Scientist: The target is a DUF1854 domain-containing protein from unclassified Armatimonadota, possibly just one domain of it.

Target sequence: MKLFYAPEGRLRLTMEDRSHLDVVPAWAAPRTHPDRYLSLLDSKGKEILMLERLEDAGADNVEVLRQELRRRYLYSQVRRVNAVRMEFGATYWSVETDRGHRDFVTQSLQENAQWIDEEFLLLIDVEGNHYQVKPVSALDPDSLRRLRSVV

Starting minibinder: SLERNEETKKELRVEFDKLAKEPEYSQYPVTEEEFQEFIEYYMRVKLLAPGADPLDITEAFLNYIKADKGQ

Backbone model:
């Protein structure tokens, strides 16, 4: 098998009998098995195959997978919510993060905001940047109120 | 919303239990802790692949369970 970007930012997988566009790597059990059981999903979220270990993909493919996993699993930790505003289906955020201040836009919160549990919220903005709130109870009261007004 | 999240978890439990009873997966009982891992996997996959079908996500997770417990 071969994993590669074509065009830039679009991960593809070619196998002997088929090829896949827009391949998505996803860890099945990142807490219990942090370096094992990586699902390779197609664009519809159906599993193409599962790697029991990352190195089973082969050296060239491992490098590509590490790049994609860093892009999809790198989160900015939200420390404070300064403002949120909803306009015409888009939500505008002003936050403080462990990586500094961020202003960003989320399109559909139904698709771009996911509660992992009552203390753990994930967000993805229109540019594909990832944000997390963990734990939600650590937010100051004003930030919590602003967050809960939209999610 | 958080309220919608609780409703989603209930729906996922029903679908998960149905698929986990299929002959391919029924030999590998899933614990409550593993079901919570499934919930996290599901929510992350929906962010990574918004059009993903819940059944397909469930199958992918049960394939992990089978691989891990079948060794």
């Amino acid at each position: 098998m071969k994993l590669f970007y074509a065009p830039e930012g679009r991960l593809r997988l070619t196998m002997e009998d088929r090829s896949h566009l827009d391949v998505v790597p996803a860890w099945a059990a990142p807490r219990t098995h942090p370096d094992r059981y990586l699902s390779l999903l197609d664009s519809k979220g159906k599993e193409i195959l599962m790697l029991e270990r990352l190195e089973d993909a082969g050296a060239d493919n491992v490098e590509v997978l590490r790049q994609e996993l860093r892009r999809r699993y790198l989160y900015s930790q939200v420390r404070r919510v300064n403002a949120v505003r909803m306009e015409f289906g888009a939500t505008y955020w002003s936050v403080e993060t462990d990586r500094g201040h961020r202003d960003f836009v989320t399109q559909s919160l139904q698709e771009n905001a996911q509660w992992i549990d009552e203390e753990f919220l994930l967000l993805i903005d229109v540019e594909g940047n990832h944000y997390q709130v963990k734990p939600v109870s650590a937010l100051d009261p004003d930030s919590l109120r602003r967050l809960r007004s939209v999610v | 919303s958080l309220e919608r999240n609780e409703e989603t978890k209930k729906e996922l439990r029903v679908e998960f239990d149905k698929l986990a009873k299929e002959p391919e997966y029924s030999q590998y009982p899933v614990t409550e802790e593993e079901f919570q891992e499934f919930i996290e996997y599901y929510m992350r996959v929906k962010l990574l692949a918004p059009g993903a079908d819940p059944l397909d996500i469930t199958e992918a997770f049960l394939n992990y369970i089978k691989a891990d417990k079948g060794q």

Where does the binder sit?

Colleague: Across strands bearing the target's A26, L41, W115 and I124, and against loops around its R31 and K46. All structures and binding outcomes here are computed, not measured. Each mutant is compared with the parent, the best design so far.

Scientist: Take E to R at position 37 and F to G at 61. The binder's E37 hydrogen-bonds to target T32, and its F61 grazes target A28. Beneficial, detrimental or neutral?

Colleague: Strongly detrimental, by prediction. No reliable pose emerges, so contacts cannot explain it. The starting design remains the parent.

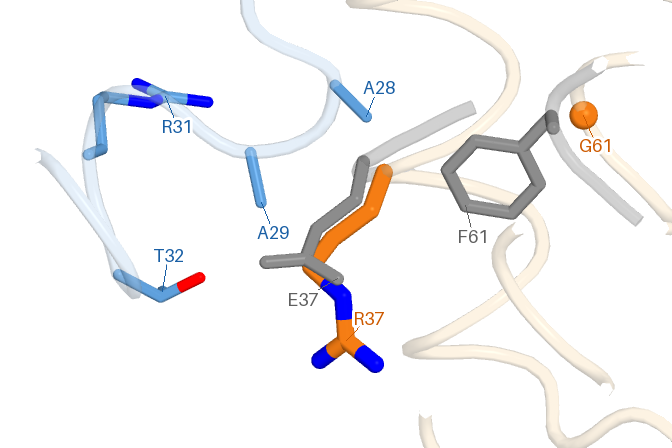
E to R at 37 and F to G at 61 near target A28, R31 and T32, with old side chains gray, new ones orange and target residues blue. In every panel, a dashed line is a polar contact in that particular model; the description keeps to bonds found in a majority of the models.

Scientist: Try S to A at position 1, which brushes target W115 and V151, and Y to F at 41, which lies against target A26, W27 and A28 and hydrogen-bonds to S39. True or false: binding changes very little.

Colleague: False; predicted binding improves, making this the parent. A1 only brushes target W115. F41 keeps the ring's contacts and rests against target S39, suggesting this mostly nonpolar patch needs no hydroxyl.

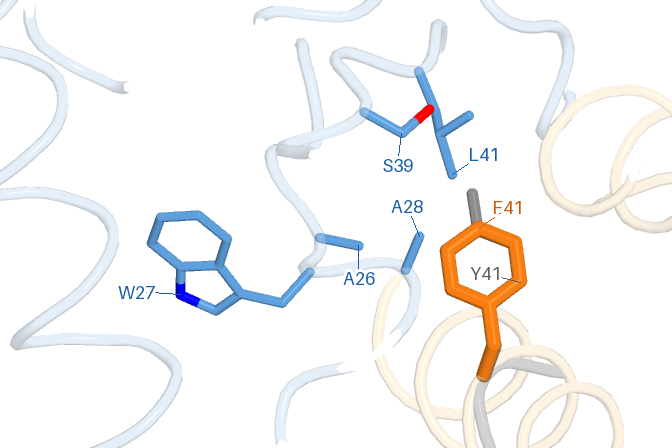
Y to F at 41 beside target A26, W27, A28 and S39.

Scientist: What is the impact of A to E at position 60 and Q to M at 71? The old residues touch target E47 and hydrogen-bond to target E52, respectively.

Colleague: Predicted binding strength falls sharply, so the parent stays. E60 hydrogen-bonds to target S39 but sits close to target E47, where like charges probably repel. M71 has no lasting contact.

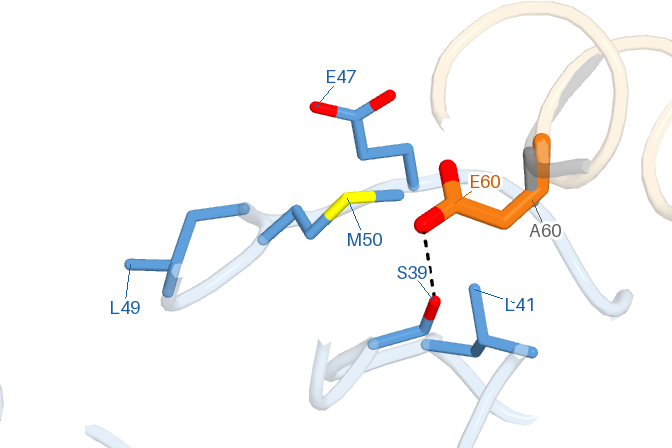
A to E at 60 near target S39, L41, E47 and M50.

Scientist: Would M to E at position 43 and N to Y at 63 help or hurt? M43 rests on target Q114 and I116, and N63 hydrogen-bonds to target E47.

Colleague: Hurt, badly, in the prediction, so neither is kept. E43 hydrogen-bonds to target Q114 but leaves I116, while Y63 trades its bond for contact with target M50. Either loss could matter.

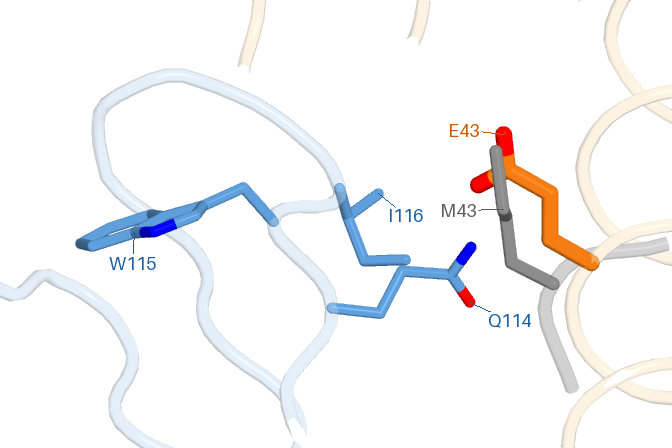
M to E at 43 beside target Q114, W115 and I116.

Scientist: Consider N to S at position 5, which lies against target W115, and E to D at 34, which has no persistent target contact. Does recognition improve?

Colleague: Yes, predicted recognition improves, and both carry forward. S5 hydrogen-bonds to the backbone of target W115, and the binder's K9 gains a bond to that of target I116. D34 stays uninvolved. A short polar side chain may suit this strand edge.

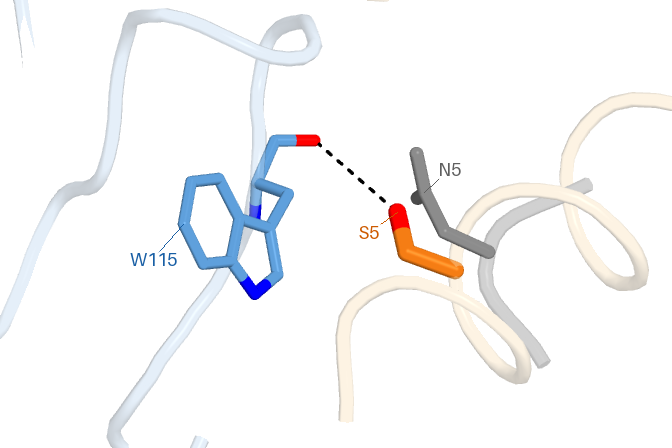
N to S at 5 beside target W115.

Scientist: How would you label L to S at position 48 with D to Q at 56? L48 contacts target V24 and R72, and D56 contacts target K46.

Colleague: Beneficial, by prediction, giving a new parent. S48 keeps target V24 and hydrogen-bonds to R72, whose backbone now bonds to the binder's R44. Q56 touches target G45 as well as K46. Serine plausibly fits better beside the arginine, though either change could be responsible.

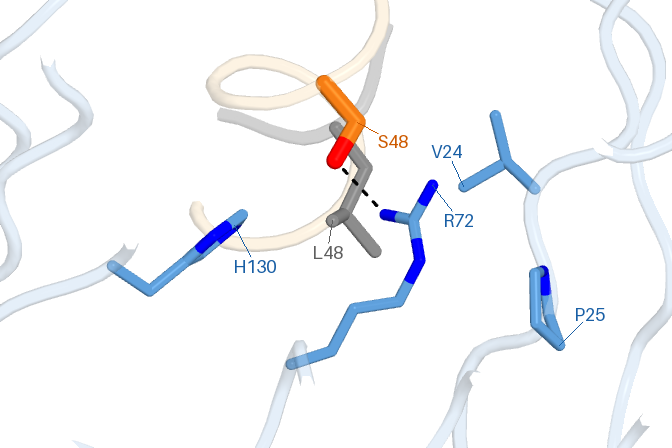
L to S at 48 near target V24 and R72.

Scientist: Take L to F at position 2 and L to D at 47. L2 touches target W115, E118 and R148; L47 nestles against target N112, A113, Q114, L122 and I124. Is it true that binding hardly changes?

Colleague: No; predicted binding deteriorates, and the parent stands. F2 retains only target W115, and D47 only target I124. A carboxylate probably suits leucine's largely nonpolar seat poorly.

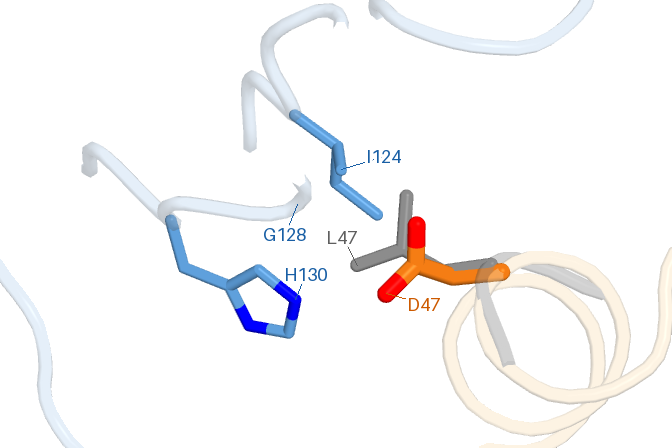
L to D at 47 near target I124 and H130, with the old binder overlaid on the new pose.

Scientist: What follows from E to W at position 37, A to Y at 49 and P to N at 50? E37 hydrogen-bonds to the target's R31–T32 loop, A49 touches target S43, and P50 target E111.

Colleague: Expected binding strength drops steeply, so all are discarded. Y49 and N50 add hydrogen bonds, to target D42's backbone and E111, but W37 merely leans on the loop. Losing glutamate's bonds there may outweigh those gains.

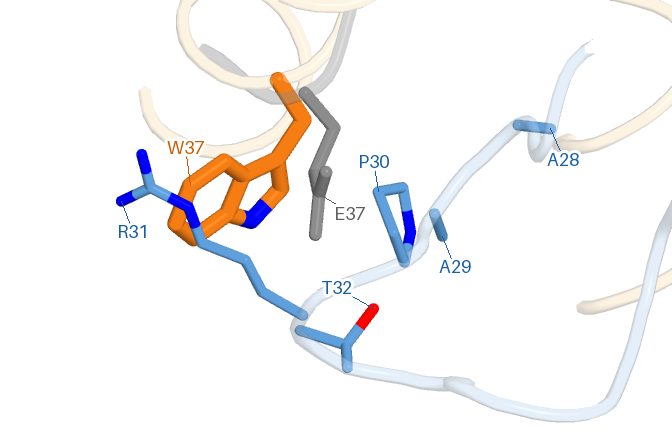
E to W at 37 beside target R31 and T32.

Scientist: Do R to Y at position 4 and K to E at 9 help or hurt? R4 skims target Q110, and K9 bonds to target I116's backbone.

Colleague: Neither, really, in the prediction, so the parent stays. Y4 meets target W115, D117 and E118, E9 loses contact, and the binder's L2 shifts toward target L109 and Q110. The first helix seems able to exchange one set of contacts for another.

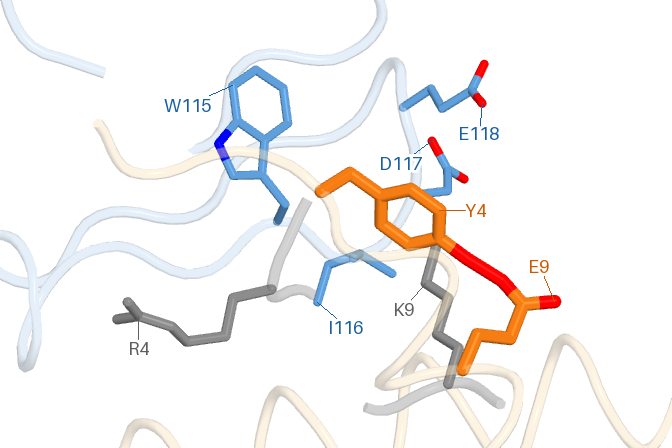
R to Y at 4 and K to E at 9 near target W115 through E118, with the old binder overlaid on the new pose.

Scientist: Is recognition improved by V to A at position 45 and Y to H at 64? V45 lightly touches target A26 and L41; Y64 lies against target A28, A29, H33 and Y37.

Colleague: No, predicted recognition is much worse, and both are dropped. A45 only grazes target L41, and H64 loses target H33. Both smaller side chains probably fill their spaces less well.

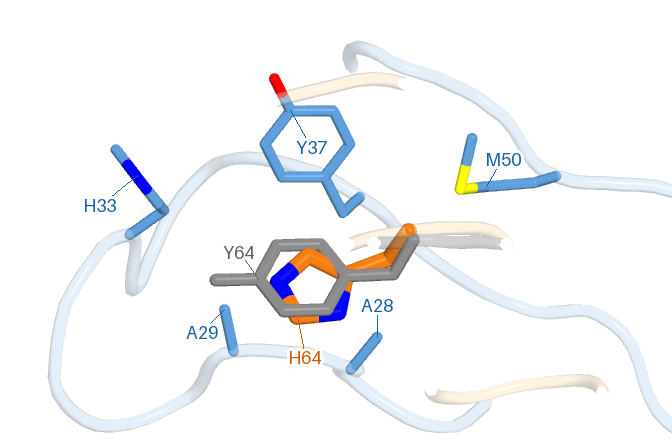
Y to H at 64 near target A28, A29, H33 and Y37.

Scientist: Which label fits L to E at position 47, in the target's L122–I124 patch, with Y to F at 64, by target H33 and Y37?

Colleague: Detrimental, as modelled; the parent is unchanged. F64 keeps tyrosine's contacts. E47 hydrogen-bonds to target H130 but retains only I124 from its old patch, making it the likelier cause.

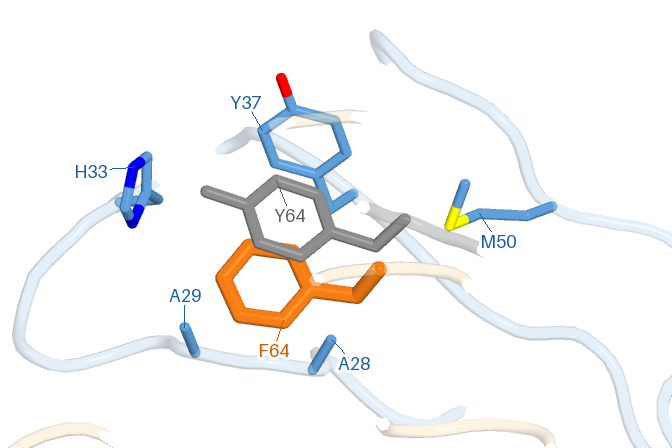
Y to F at 64 near target A28, A29, H33 and Y37.

Scientist: Try L to Q at position 2, E to R at 40 and G to A at 51. L2 contacts target W115, E118 and R148, E40 forms a salt bridge with target R31 and touches I116, and G51 skims target S43. True or false: little changes.

Colleague: False; predicted binding weakens, so none is kept. Q2 adds hydrogen bonds to target R148 and E118's backbone, and A51 still skims target S43. But R40 puts positive charge beside target R31, probably turning attraction into repulsion.

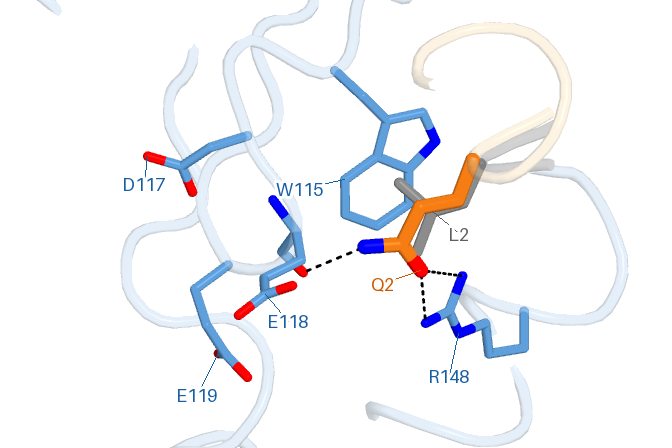
L to Q at 2 near target W115, E118 and R148.

Scientist: What is the effect of A to S at position 1, S to G at 26 and L to K at 55? A1 brushes target W115 and V151; the others have no lasting target contact.

Colleague: Predicted binding strength increases, and this becomes the parent. The restored S1 brushes the same residues, while G26 and K55 remain uninvolved. The contacts don't explain the gain.

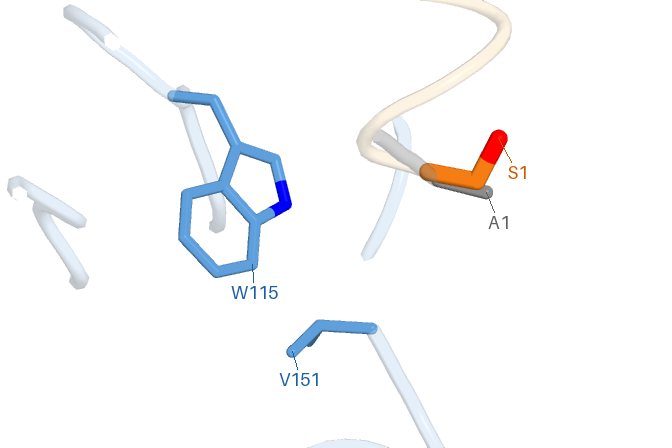
A to S at 1 near target W115 and V151.

Scientist: Would L to K at position 47, P to H at 50 and G to T at 51 help or hurt? L47 sits in the target's L122–I124 patch, P50 touches target E111, and G51 skims target S43.

Colleague: They are predicted to hurt greatly, so the parent holds. K47 bonds to target D125's backbone but keeps only I124 from the patch. H50 loses contact, and T51 changes little. Either charge at 47 appears to forfeit leucine's fit.

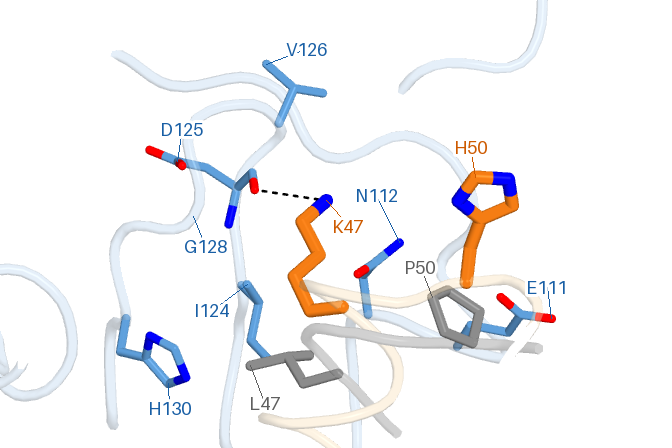
L to K at 47 and P to H at 50 near target E111, I124 and D125.

Scientist: Do L to F at position 2 and Y to E at 64 improve recognition? L2 touches target W115 and E118, and Y64 target A28, A29, H33 and Y37.

Colleague: No, modelled recognition worsens greatly, and neither carries forward. F2 keeps leucine's partners, though the binder's S5 loses its backbone bond to target W115. E64 reaches target M50 but leaves A29 and H33, suggesting glutamate cannot replace the ring.

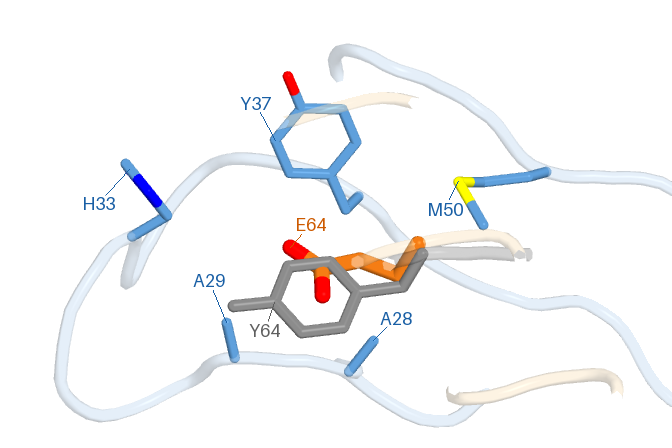
Y to E at 64 near target A28, H33, Y37 and M50.

Scientist: Give a label to E to Q at position 40, P to V at 50 and A to L at 52. E40 pairs with target R31, P50 touches target E111, and A52 target K44.

Colleague: Detrimental, by prediction; the parent stays. V50 and L52 keep those partners, but neutral Q40 loses the salt bridge, and the binder's R44 and S48 lose their bonds to target R72. Those polar losses plausibly account for it.

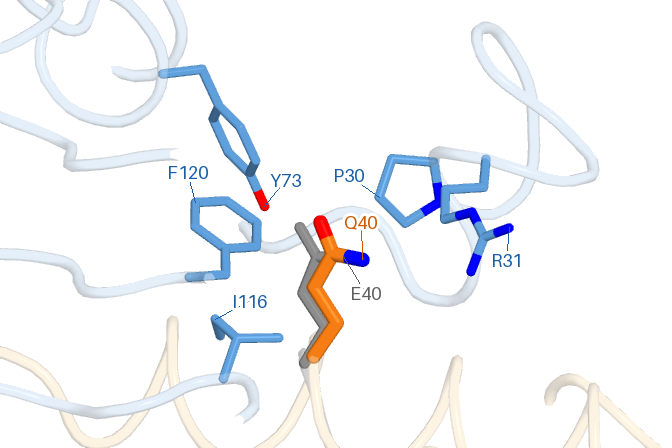
E to Q at 40 near target R31 and I116.

Scientist: Take I to Q at position 57, which grazes target G45, and Y to E at 64, whose ring lies by target H33 and Y37. True or false: binding stays much the same.

Colleague: False; predicted binding deteriorates sharply, so both are dropped. Q57 still grazes target G45, while E64 keeps only target A28 and Y37. Two large declines with different companion changes point toward E64.

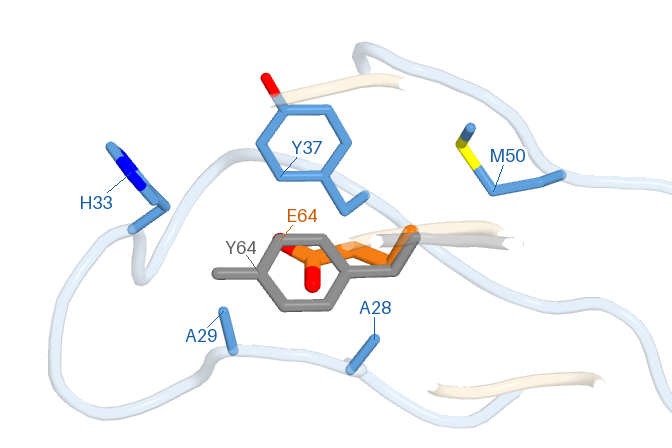
Y to E at 64 near target A28, A29, H33 and Y37.

Scientist: What impact do F to Q at position 41 and M to R at 43 have? F41 covers target A26, W27, A28, S39 and L41; M43 touches target Q114 and I116.

Colleague: Computed binding strength decreases, and the parent remains. R43 keeps its partners and adds a bond to target W115's backbone, but Q41 retains only target A28. Losing the ring's broad contact is the likelier cost.

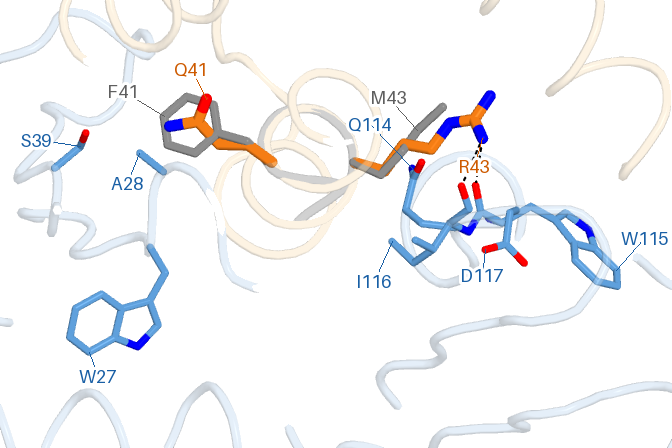
F to Q at 41 and M to R at 43 near target A28, S39, Q114 and W115.

Scientist: Would S to R at position 48 and D to E at 53 help or hurt? S48 touches target V24 and hydrogen-bonds to R72; D53's backbone bonds to target K44's.

Colleague: Hurt, in the prediction, so neither is kept. E53 preserves the backbone bond. R48 hydrogen-bonds to target H130 and G128's backbone, but lies close to target R71 and R72, where positive charges probably repel.

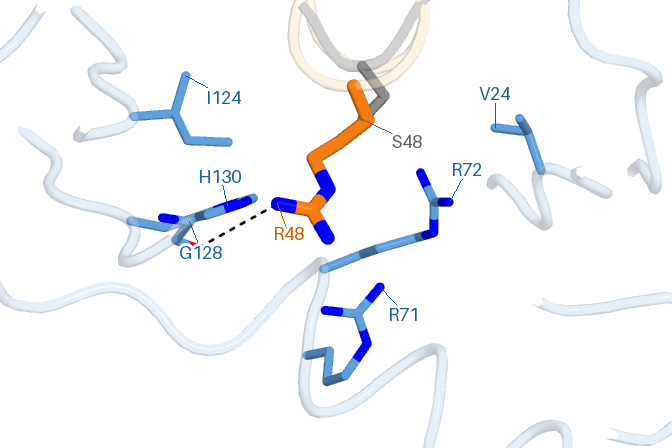
S to R at 48 near target R71, R72, G128 and H130.

Scientist: Which design is best overall?

Colleague: The mutant that introduced G26 and K55, also carrying S5, D34, F41, S48 and Q56. Its modelled interface is confident, and it is predicted to bind far better than the starting design.

Its sequence: SLERSEETKKELRVEFDKLAKEPEYGQYPVTEEDFQEFIEFYMRVKLSAPGADPKQITEAFLNYIKADKGQ

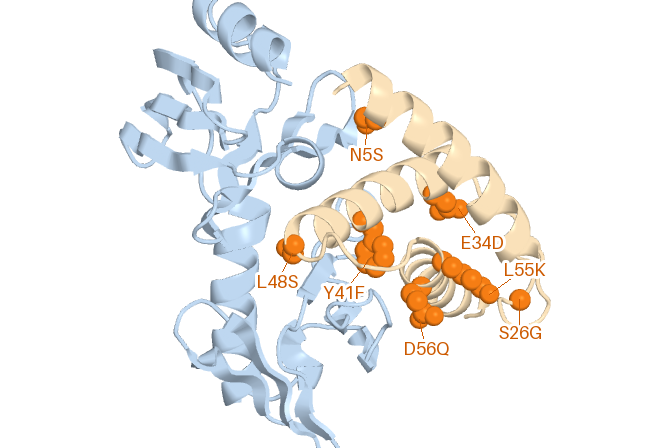
The final complex, with the target pale blue, the binder pale orange and side chains differing from the start as orange spheres.

Scientist: So what does this target want from a binder?

Colleague: Changes came in groups, so individual preferences are inferences. The predictions favor nonpolar anchors: phenylalanine at binder position 41 over target A26 through A28, leucine at 47 against target L122 and I124, and a large aromatic ring at 64 by target H33 and Y37. Around these, they favor glutamates at 37 and 40 for the target's R31–T32 loop, and serines at 5 and 48 for target W115's backbone and R72.

They disfavor small or charged replacements for the anchors, positive charge facing target R31 or R72, and negative charge at 60 beside target E47. A new hydrogen bond seldom appears to repay the loss of a well-fitted nonpolar contact.